Changing a nanobody against a DnaD domain-containing protein

The target, a DnaD domain-containing protein from Bacillales: MKENNKNRTVQGETPEERFKELHGTTIEEWHEQQFKAKTGMSSEEWYINKVKSSTPIDFIEEHYGIITEDDRKLIKDLQTMGLNDEVIYVLLDYENIFSSIGRVHLLVKEMGEHWLKENINTIEKAIAYVKEQQRKERASNASILKLDTLK

The starting binder, a 126-residue nanobody (VHH): QVQLQESGGGLVQPGSSLRLSCAASGFLFALTHMHWVRQAPGKGPEWVSIILGVSGLSNYATSVKGRFSISRDNPSKTLYLQMNSLRPEDSAVYYCARGNEDAVDSVGSLDAVDYRGQGTQVTVSS

In silico complex, binder last:
């Protein structure tokens, strides 16, 4: 049973439910529509354009502030495997090249090899792969979360 | 492998401010709506706030609106919650949470999230 945390109007509906009734969209859908109207593109199209106008080095500098020689070697190794720069950008954005145990470049290279094996050779395929992994994680985590909430 | 790591919690007096941070990895952060959720001892989880991916537009639970501010820095994959004018009823474990894109119609509920971190404790006590 959903014991909701939502704020209710006098009529017993949330502001989000009222918004959808009035406008035919959720608040998030309406905001995405406004973003598209303002920019001429969806959020995903914006991301693809960002990737196409950037390099893997740009990603590392933006995310980590500096780039090391080990990072440059990682990028070169991924290029040598056969990944193009746009796919490498998405791979680096998907994987974390740092963790509490240090640099995890080996894990990134292993994922790069997997993407080559699966013919993930475009930005669109990379985004689709990541979204599918998120769906699988959701199904697994939903089971765990249900057990936890029964406590 | 998704990771969400919250930080910045602590013990503070009523009226104080705190800023929570959440480091994210293992998903395309810029394309993903992010949330804060909290759970007080002996109570069910409560949704606090959302911030949309690229647009950065946000919304809040009524109980915190005007006092809390959610923000994000997409290049660093970091989510923030600025909490001002803290009250004893804000005491809870605060979780950074990833949005569930299949549950777009469920904003403002716990069905809108599909992964959360281990949380950071906020205690507001005189």
């Amino acid at each position: 049973m959903k014991e909701n945390n939502k704020n209710r109007t006098v009529q017993g509906e949330t502001p989000e439910e009222r918004f959808k009734e009035l406008h035919g969209t959720t608040i998030e859908e309406w905001h995405e529509q406004q973003f598209k109207a303002k920019t001429g593109m969806s959020s995903e199209e914006w991301y693809i354009n960002k990737v196409k106008s950037s390099t893997p080095i740009d990603f590392i500098e933006e995310h980590y502030g500096i780039i090391t020689e080990d990072d440059r070697k990682l990028i070169k190794d991924l290029q040598t495997m056969g990944l193009n720069d746009e796919v490498i950008y998405v791979l680096l954005d998907y994987e974390n090249i740092f963790s509490s145990i240090g640099r995890v470049h080996l894990l990134v290279k292993e994922m790069g090899e997997h993407w080559l094996k699966e013919n993930i050779n475009t930005i669109e395929k990379a985004i689709a792969y990541v979204k599918e992994q998120q769906r699988k994680e959701r199904a697994s985590n939903a089971s765990i979360l249900k057990l936890d909430t029964l406590k | 492998q998704v990771q969400l790591q919250e930080s910045g919690g602590g013990l503070v007096q009523p009226g104080s401010s705190l800023r929570l941070s959440c480091a994210a990895s293992g998903f395309l952060f810029a394309l993903t709506h992010m949330h804060w959720v909290r759970q007080a001892p002996g109570k069910g989880p409560e949704w606090v706030s959302i911030i949309l991916g690229v647009s950065g537009l946000s919304n809040y639970a009524t109980s915190v609106k005007g006092r809390f501010s959610i923000s994000r820095d997409n290049p660093s994959k970091t989510l923030y919650l600025q909490m001002n004018s803290l009250r004893p009823e804000d005491s809870a474990v605060y979780y950074c949470a990833r949005g569930n894109e299949d549950a777009v119609d469920s904003v403002g509920s716990l069905d809108a999230v599909d992964y959360r971190g281990q949380g950071t404790q906020v205690t507001v006590s005189s």

The site was mostly helical. The binder's first recognition loop, CDR1, lay against a largely hydrophobic patch around target Y47, Y94 and I127. CDR2 covered target E28, H31, F35, S43 and W46, while CDR3 formed salt bridges with target R135, E137 and R138. The binder's framework also reached target E62, H63, D93 and N96.

All structures and outcomes here were predicted by computation, and none was measured. Numbering runs sequentially along each chain rather than following an antibody scheme, and residues belong to the binder unless marked as the target's. Each mutant was built on and compared with the reference, meaning the best design up to that point.

1. A103G removed a methyl group from a CDR3 residue that had no steady contact with the target. The change was expected to leave the complex about as strong as before, so the starting design remained the reference. G103 grazed target E28, while N100 lost its hydrogen bond to target R138 and D102 its salt bridge to target R135. Those links appeared dispensable in this setting.

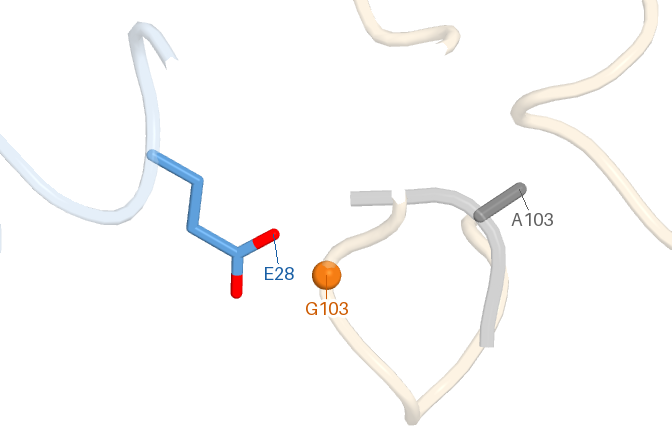
A103G beside target E28, with the old side chain in gray, the new in orange and the target in blue. Here and below, any dashes link polar atoms that lie close in one sampled model; the discussion ignores those that don't recur across predictions.

2. L31N put a polar amide in place of a CDR1 leucine that rested on target Y47. The bottom line was poorer predicted binding, and the leucine stayed. The mutant could not be placed reliably on the target. Asparagine was probably a poor substitute for a nonpolar surface against the aromatic ring.

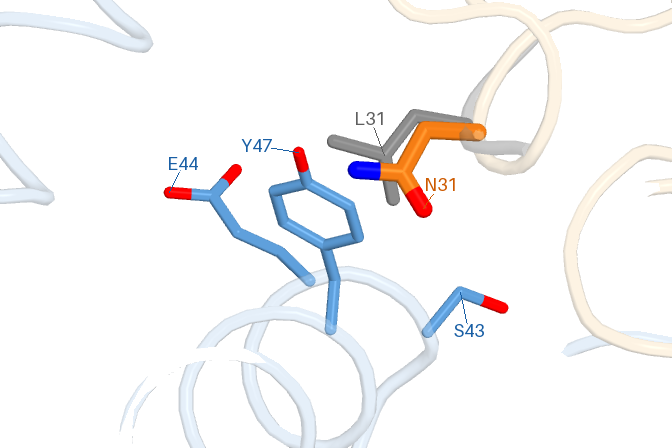
L31N with target S43, E44 and Y47.

3. L52I and V54Y altered CDR2, where L52 lay against target E28 and H31, and V54 against target F35, S43 and W46. This binder was predicted to be looser than the reference and was dropped. Its position on the target was uncertain. Tyrosine may have been too large for the valine's niche, although the branching of isoleucine near the backbone could also have mattered.

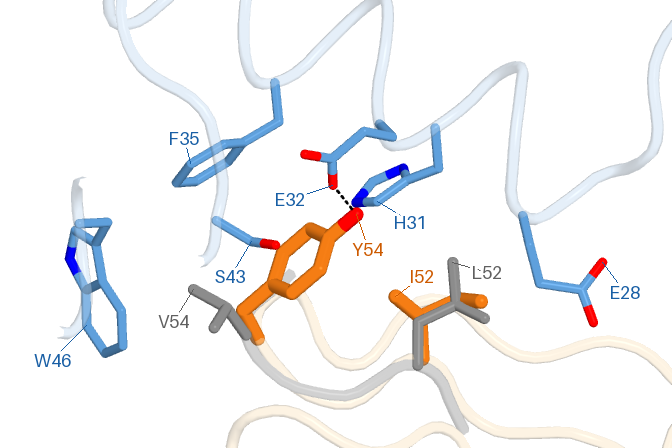
L52I and V54Y with target E28, H31, F35, S43 and W46.

4. S106G removed a CDR3 side chain that had no regular partner on the target. The change made little difference to computed affinity and was not kept. G106 only brushed target T26, and V2 gained contact with target E137. The serine's hydroxyl seemed to contribute little.

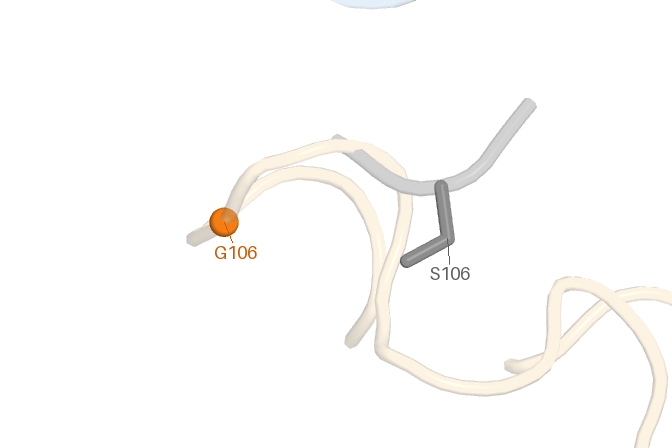
S106G in the binder.

5. L52Y placed an aromatic ring where the CDR2 leucine touched target E28 and H31. The modeled complex suggested tighter binding, and this mutant became the reference. Y52 met the same target residues, so new partners did not explain the gain. Its broad, flat ring may have fitted target H31 better than leucine did.

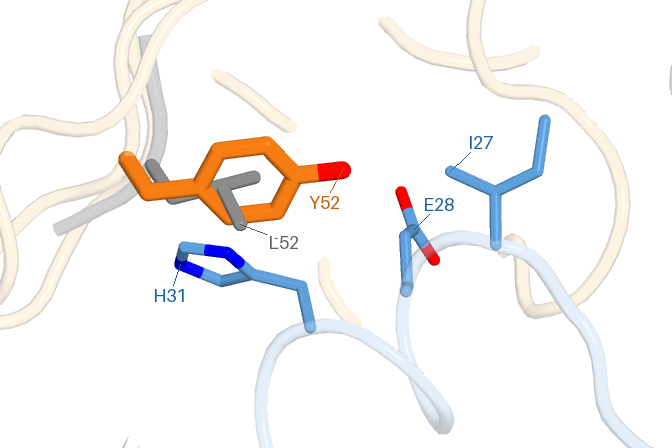
L52Y with target I27, E28 and H31.

6. R98A shortened a CDR3 arginine that lay along target Q134 and formed a salt bridge with target E137. In short, predicted binding was worse, and R98 stayed. Alanine held no lasting contact, and V107 came off target E28, although Y115 settled against target E137. Losing the arginine's reach and charge was the likely cost.

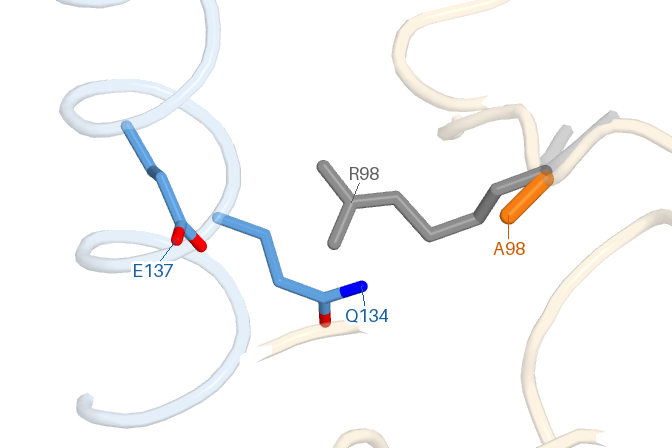
R98A with target Q134 and E137.

7. S55N in CDR2 came with S106H, D111G and Y115N in CDR3. S55 had rested on target F35 and D111 on target K6, while S106 and Y115 skimmed target E16 and I144, respectively. The set was expected to weaken the complex and was discarded. H106 met target E16 and hydrogen-bonded to target E28, N115 grazed target E137, and A30 gained contact with target Y47. However, positions 55 and 111 disengaged, and R98 left target Q134. The losses may have outweighed the gains, but no single change could be blamed.

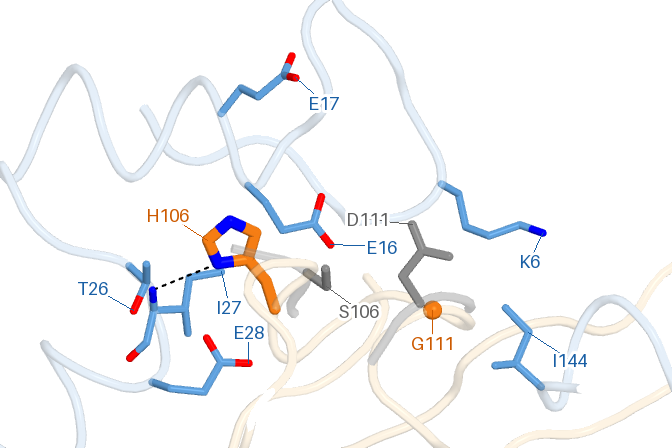
S106H and D111G with target K6, E16, E28 and I144.

8. L28Y and D114I changed CDR1 and CDR3 together. L28 had nestled among target Y47, V90, D93, Y94, I127 and V130, and D114 had formed a salt bridge with target R138. The verdict was far poorer predicted binding, and neither change was kept. No dependable arrangement of the complex emerged. Tyrosine may have crowded the hydrophobic pocket, and isoleucine could not pair with arginine's charge, so either or both could have been responsible.

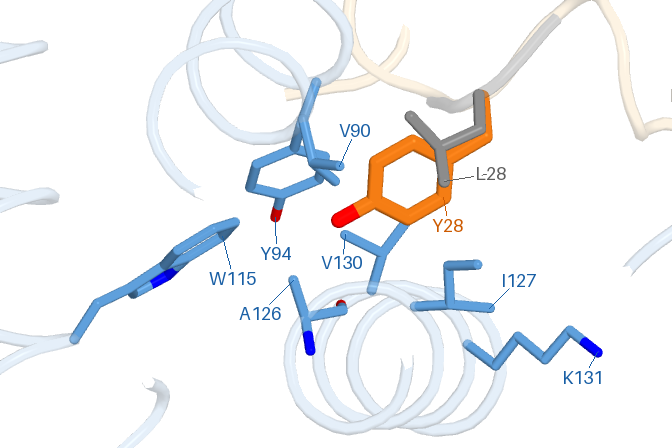
L28Y with target V90, Y94, I127 and V130.

9. G108E added an acidic side chain at a CDR3 position that just reached target E16. The binder was predicted to hold more tightly than the reference and replaced it. E108 lightly touched target E16, I27 and H31. H33 now lay against target E28 and hydrogen-bonded to it, while Y52 left that residue and V107 left target I27. With no salt bridge from the new glutamate, the benefit may have come from rearranged loops.

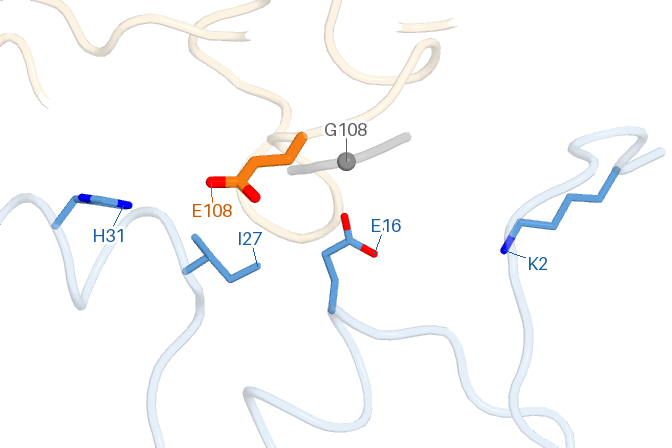
G108E with target K2, E16, I27 and H31.

10. V107H and D114S replaced a CDR3 valine lying against target E28 and the aspartate paired with target R138. Together they sharply decreased computed affinity, and the reference stood. The binder's placement was too uncertain to assign contacts. As in mutant 8, a large loss accompanied removal of D114, suggesting that its salt bridge mattered, though neither mutant tested it alone.

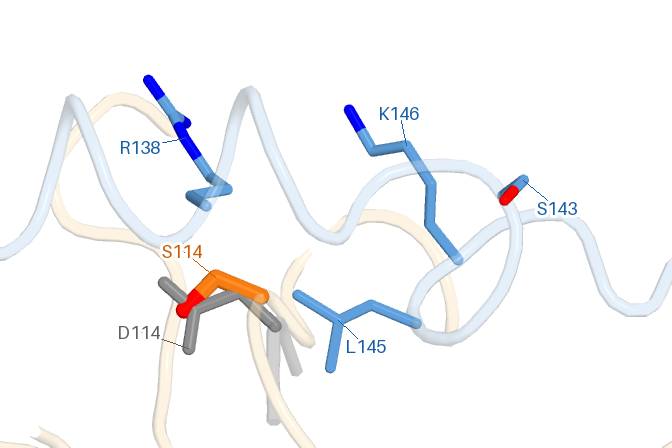
D114S with target R138, S143, L145 and K146.

11. H33R, S55W, R98E and V104N spanned all three CDRs. H33 had hydrogen-bonded to target E28, S55 had touched target F35, and V104 had brushed target T26 and E28. R98 had engaged target Q134 and E137, close to the like charge of target R138. The modeled complex suggested much looser binding, and the set was dropped. R33 formed a salt bridge with target E28, as did E98 with target R138. W55 covered target Q34, F35 and K38, and N104 had no stable partner. Yet the binder shifted, and both N100 and D102 lost their hold on target R138. Attractive new pairs may have come at the expense of the existing network, though the changes could not be judged separately.

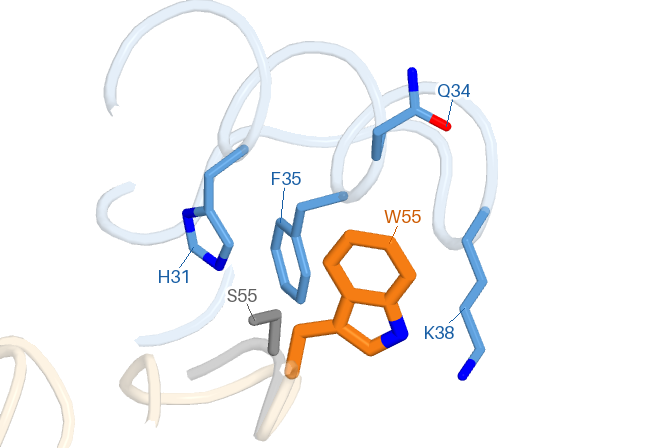
S55W with target H31, Q34, F35 and K38.

12. A103G was tried on the current reference, where this CDR3 alanine still lacked a steady target contact. The short version was worse predicted binding, so alanine stayed. Glycine also found no partner. N100 and D102 lost their bonds to target R138, although D111 gained a backbone hydrogen bond to it, and E101 left target K131 and neared the like charge of target E28. Glycine's flexibility may have unsettled the loop in a way that depended on the surrounding sequence, since the same change was neutral in mutant 1.

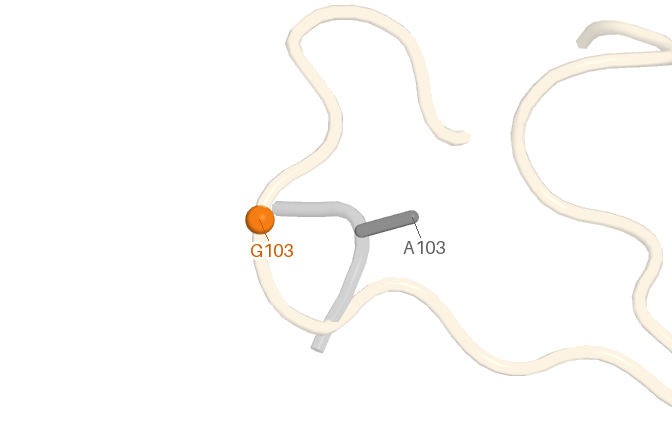
A103G in the binder.

13. L57S replaced a CDR2 leucine resting on target H31, and A112G trimmed a CDR3 alanine with no persistent contact. The pair was expected to strengthen the complex, and both changes entered the reference. S57 only skimmed target H31, and G112 remained unengaged. The contacts did not explain the gain or show which change supplied it.

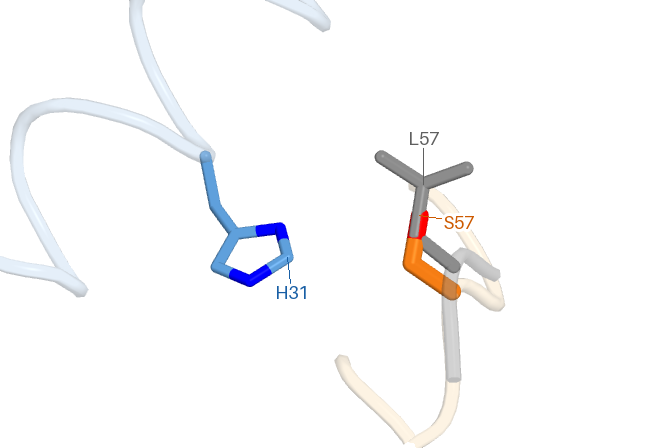
L57S with target H31.

14. H33S in CDR1, G53P and S57G in CDR2, and V107S in CDR3 came together. H33 had hydrogen-bonded to target E28, G53 had no steady partner, S57 had grazed target H31, and V107 had brushed target E16 and E28. The upshot was improved predicted binding, making this the reference. S33 let go of target E28, while S107 settled against it with backbone and side-chain hydrogen bonds. D105 added a backbone hydrogen bond to that glutamate and met target E16 and T26. P53 and G57 lightly touched target S43 and H31, respectively, and S55 left target F35. A small polar residue at 107 may have let CDR3 sit closer, and proline may have stiffened CDR2, but neither effect was isolated.

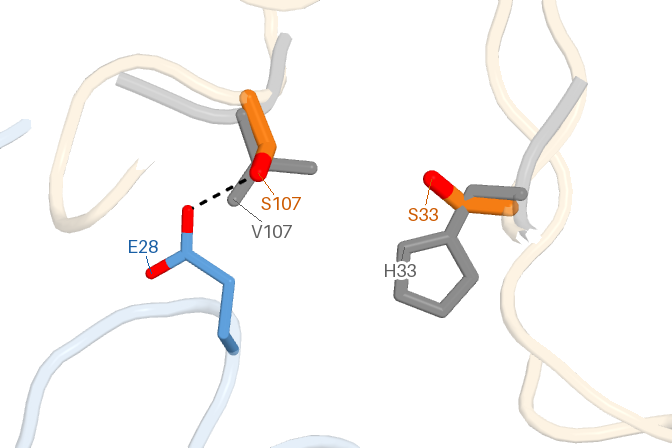
V107S and H33S with target E28.

15. L28I, V54I, S58A and R98K made conservative swaps across the CDRs. L28 had occupied the hydrophobic pocket, V54 had met target F35, S43 and W46, S58 had grazed target H31, and R98 had engaged target Q134 and E137. The binder was predicted to be on par with the reference, which was retained. I28 kept target Y47, I127 and V130, I54 kept the valine's partners, and A58 had none. K98 hydrogen-bonded to target Q134, near the like charge of target R138, but lacked the bridge to target E137. K77 also lost a salt bridge with target D93, while Q1 reached target E137, and L110 and V113 met target L147. Similar chemistry may have preserved the fit, or gains may have offset losses.

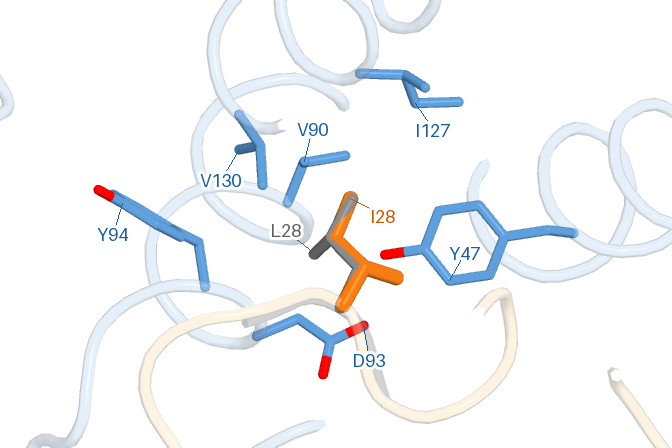
L28I with target Y47, V90, D93, Y94, I127 and V130.

16. Y115M replaced a CDR3 tyrosine that only just reached target L145. The change did not appreciably alter computed affinity and was left out. M115 made glancing contact with target E137 and I144. This position probably lay too near the edge of the interface for the swap to matter.

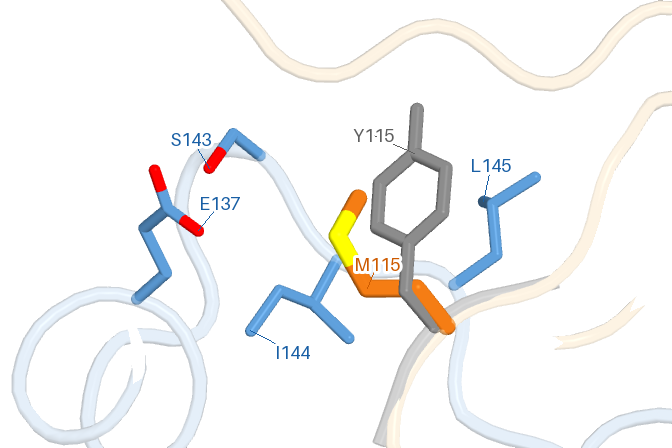
Y115M with target E137, S143, I144 and L145.

17. S107T added a methyl group to the CDR3 serine hydrogen-bonded to target E28. The modeled complex suggested essentially unchanged binding, and serine stayed. T107 still lay against target E28 but lost the hydrogen bonds, and D105 lost the contacts gained in mutant 14. Those interactions therefore seemed inessential, a reason for caution in crediting them with the earlier improvement.

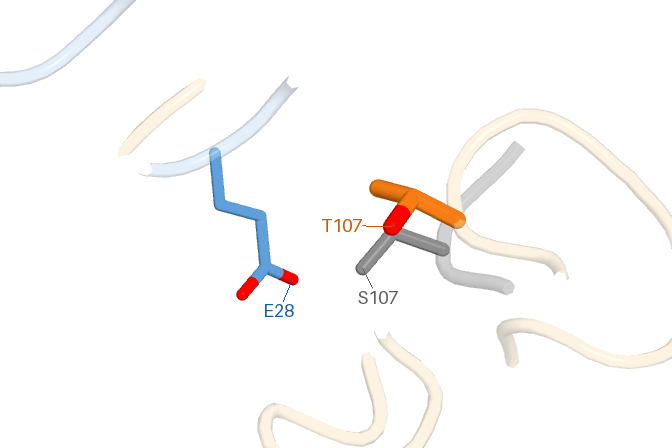
S107T with target E28.

Mutant 14 was the best design overall, with a confidently modeled interface and far better predicted binding than the start. It carried H33S, L52Y, G53P, L57G, V107S, G108E and A112G.

Its sequence: QVQLQESGGGLVQPGSSLRLSCAASGFLFALTSMHWVRQAPGKGPEWVSIIYPVSGGSNYATSVKGRFSISRDNPSKTLYLQMNSLRPEDSAVYYCARGNEDAVDSSESLDGVDYRGQGTQVTVSS

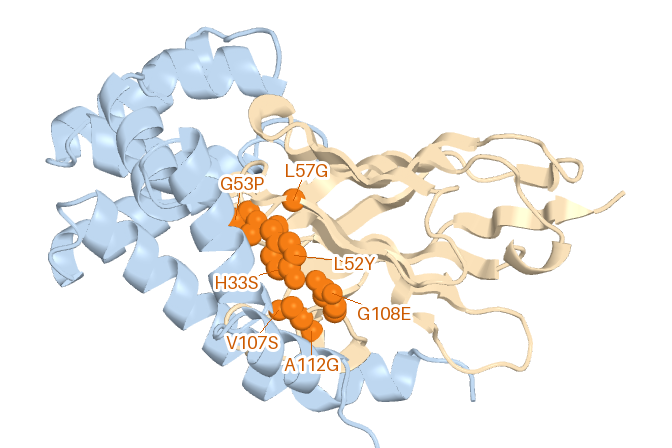
The whole final complex, with the target in pale blue, the binder in pale orange and side chains that differ from the start as orange spheres.

Against this target, the predictions favored aliphatic side chains at binder positions 28 and 31 on the patch around target Y47 and I127, tyrosine at 52 against target H31, and a compact hydrophobic residue at 54 beside target F35 and W46. In CDR3, they favored a long positive side chain at 98 near target Q134 and E137, with N100 and the acidic E101, D102 and D114 facing target R135 and R138. Serine or threonine suited 107 beside target E28, and glutamate suited 108 beside target I27. Small residues at 33, 57 and 112 and proline at 53 were favored only as parts of combinations. Framework residues S25, Q39, P45, P75, K77 and R116 also contacted the target but were never varied.

The predictions argued against asparagine at 31, alanine at 98 and, in the later background, glycine at 103. Less directly, because other changes came with them, they also argued against tyrosine at 28 or 54, a reversed charge at 98, and loss of the acid at 114.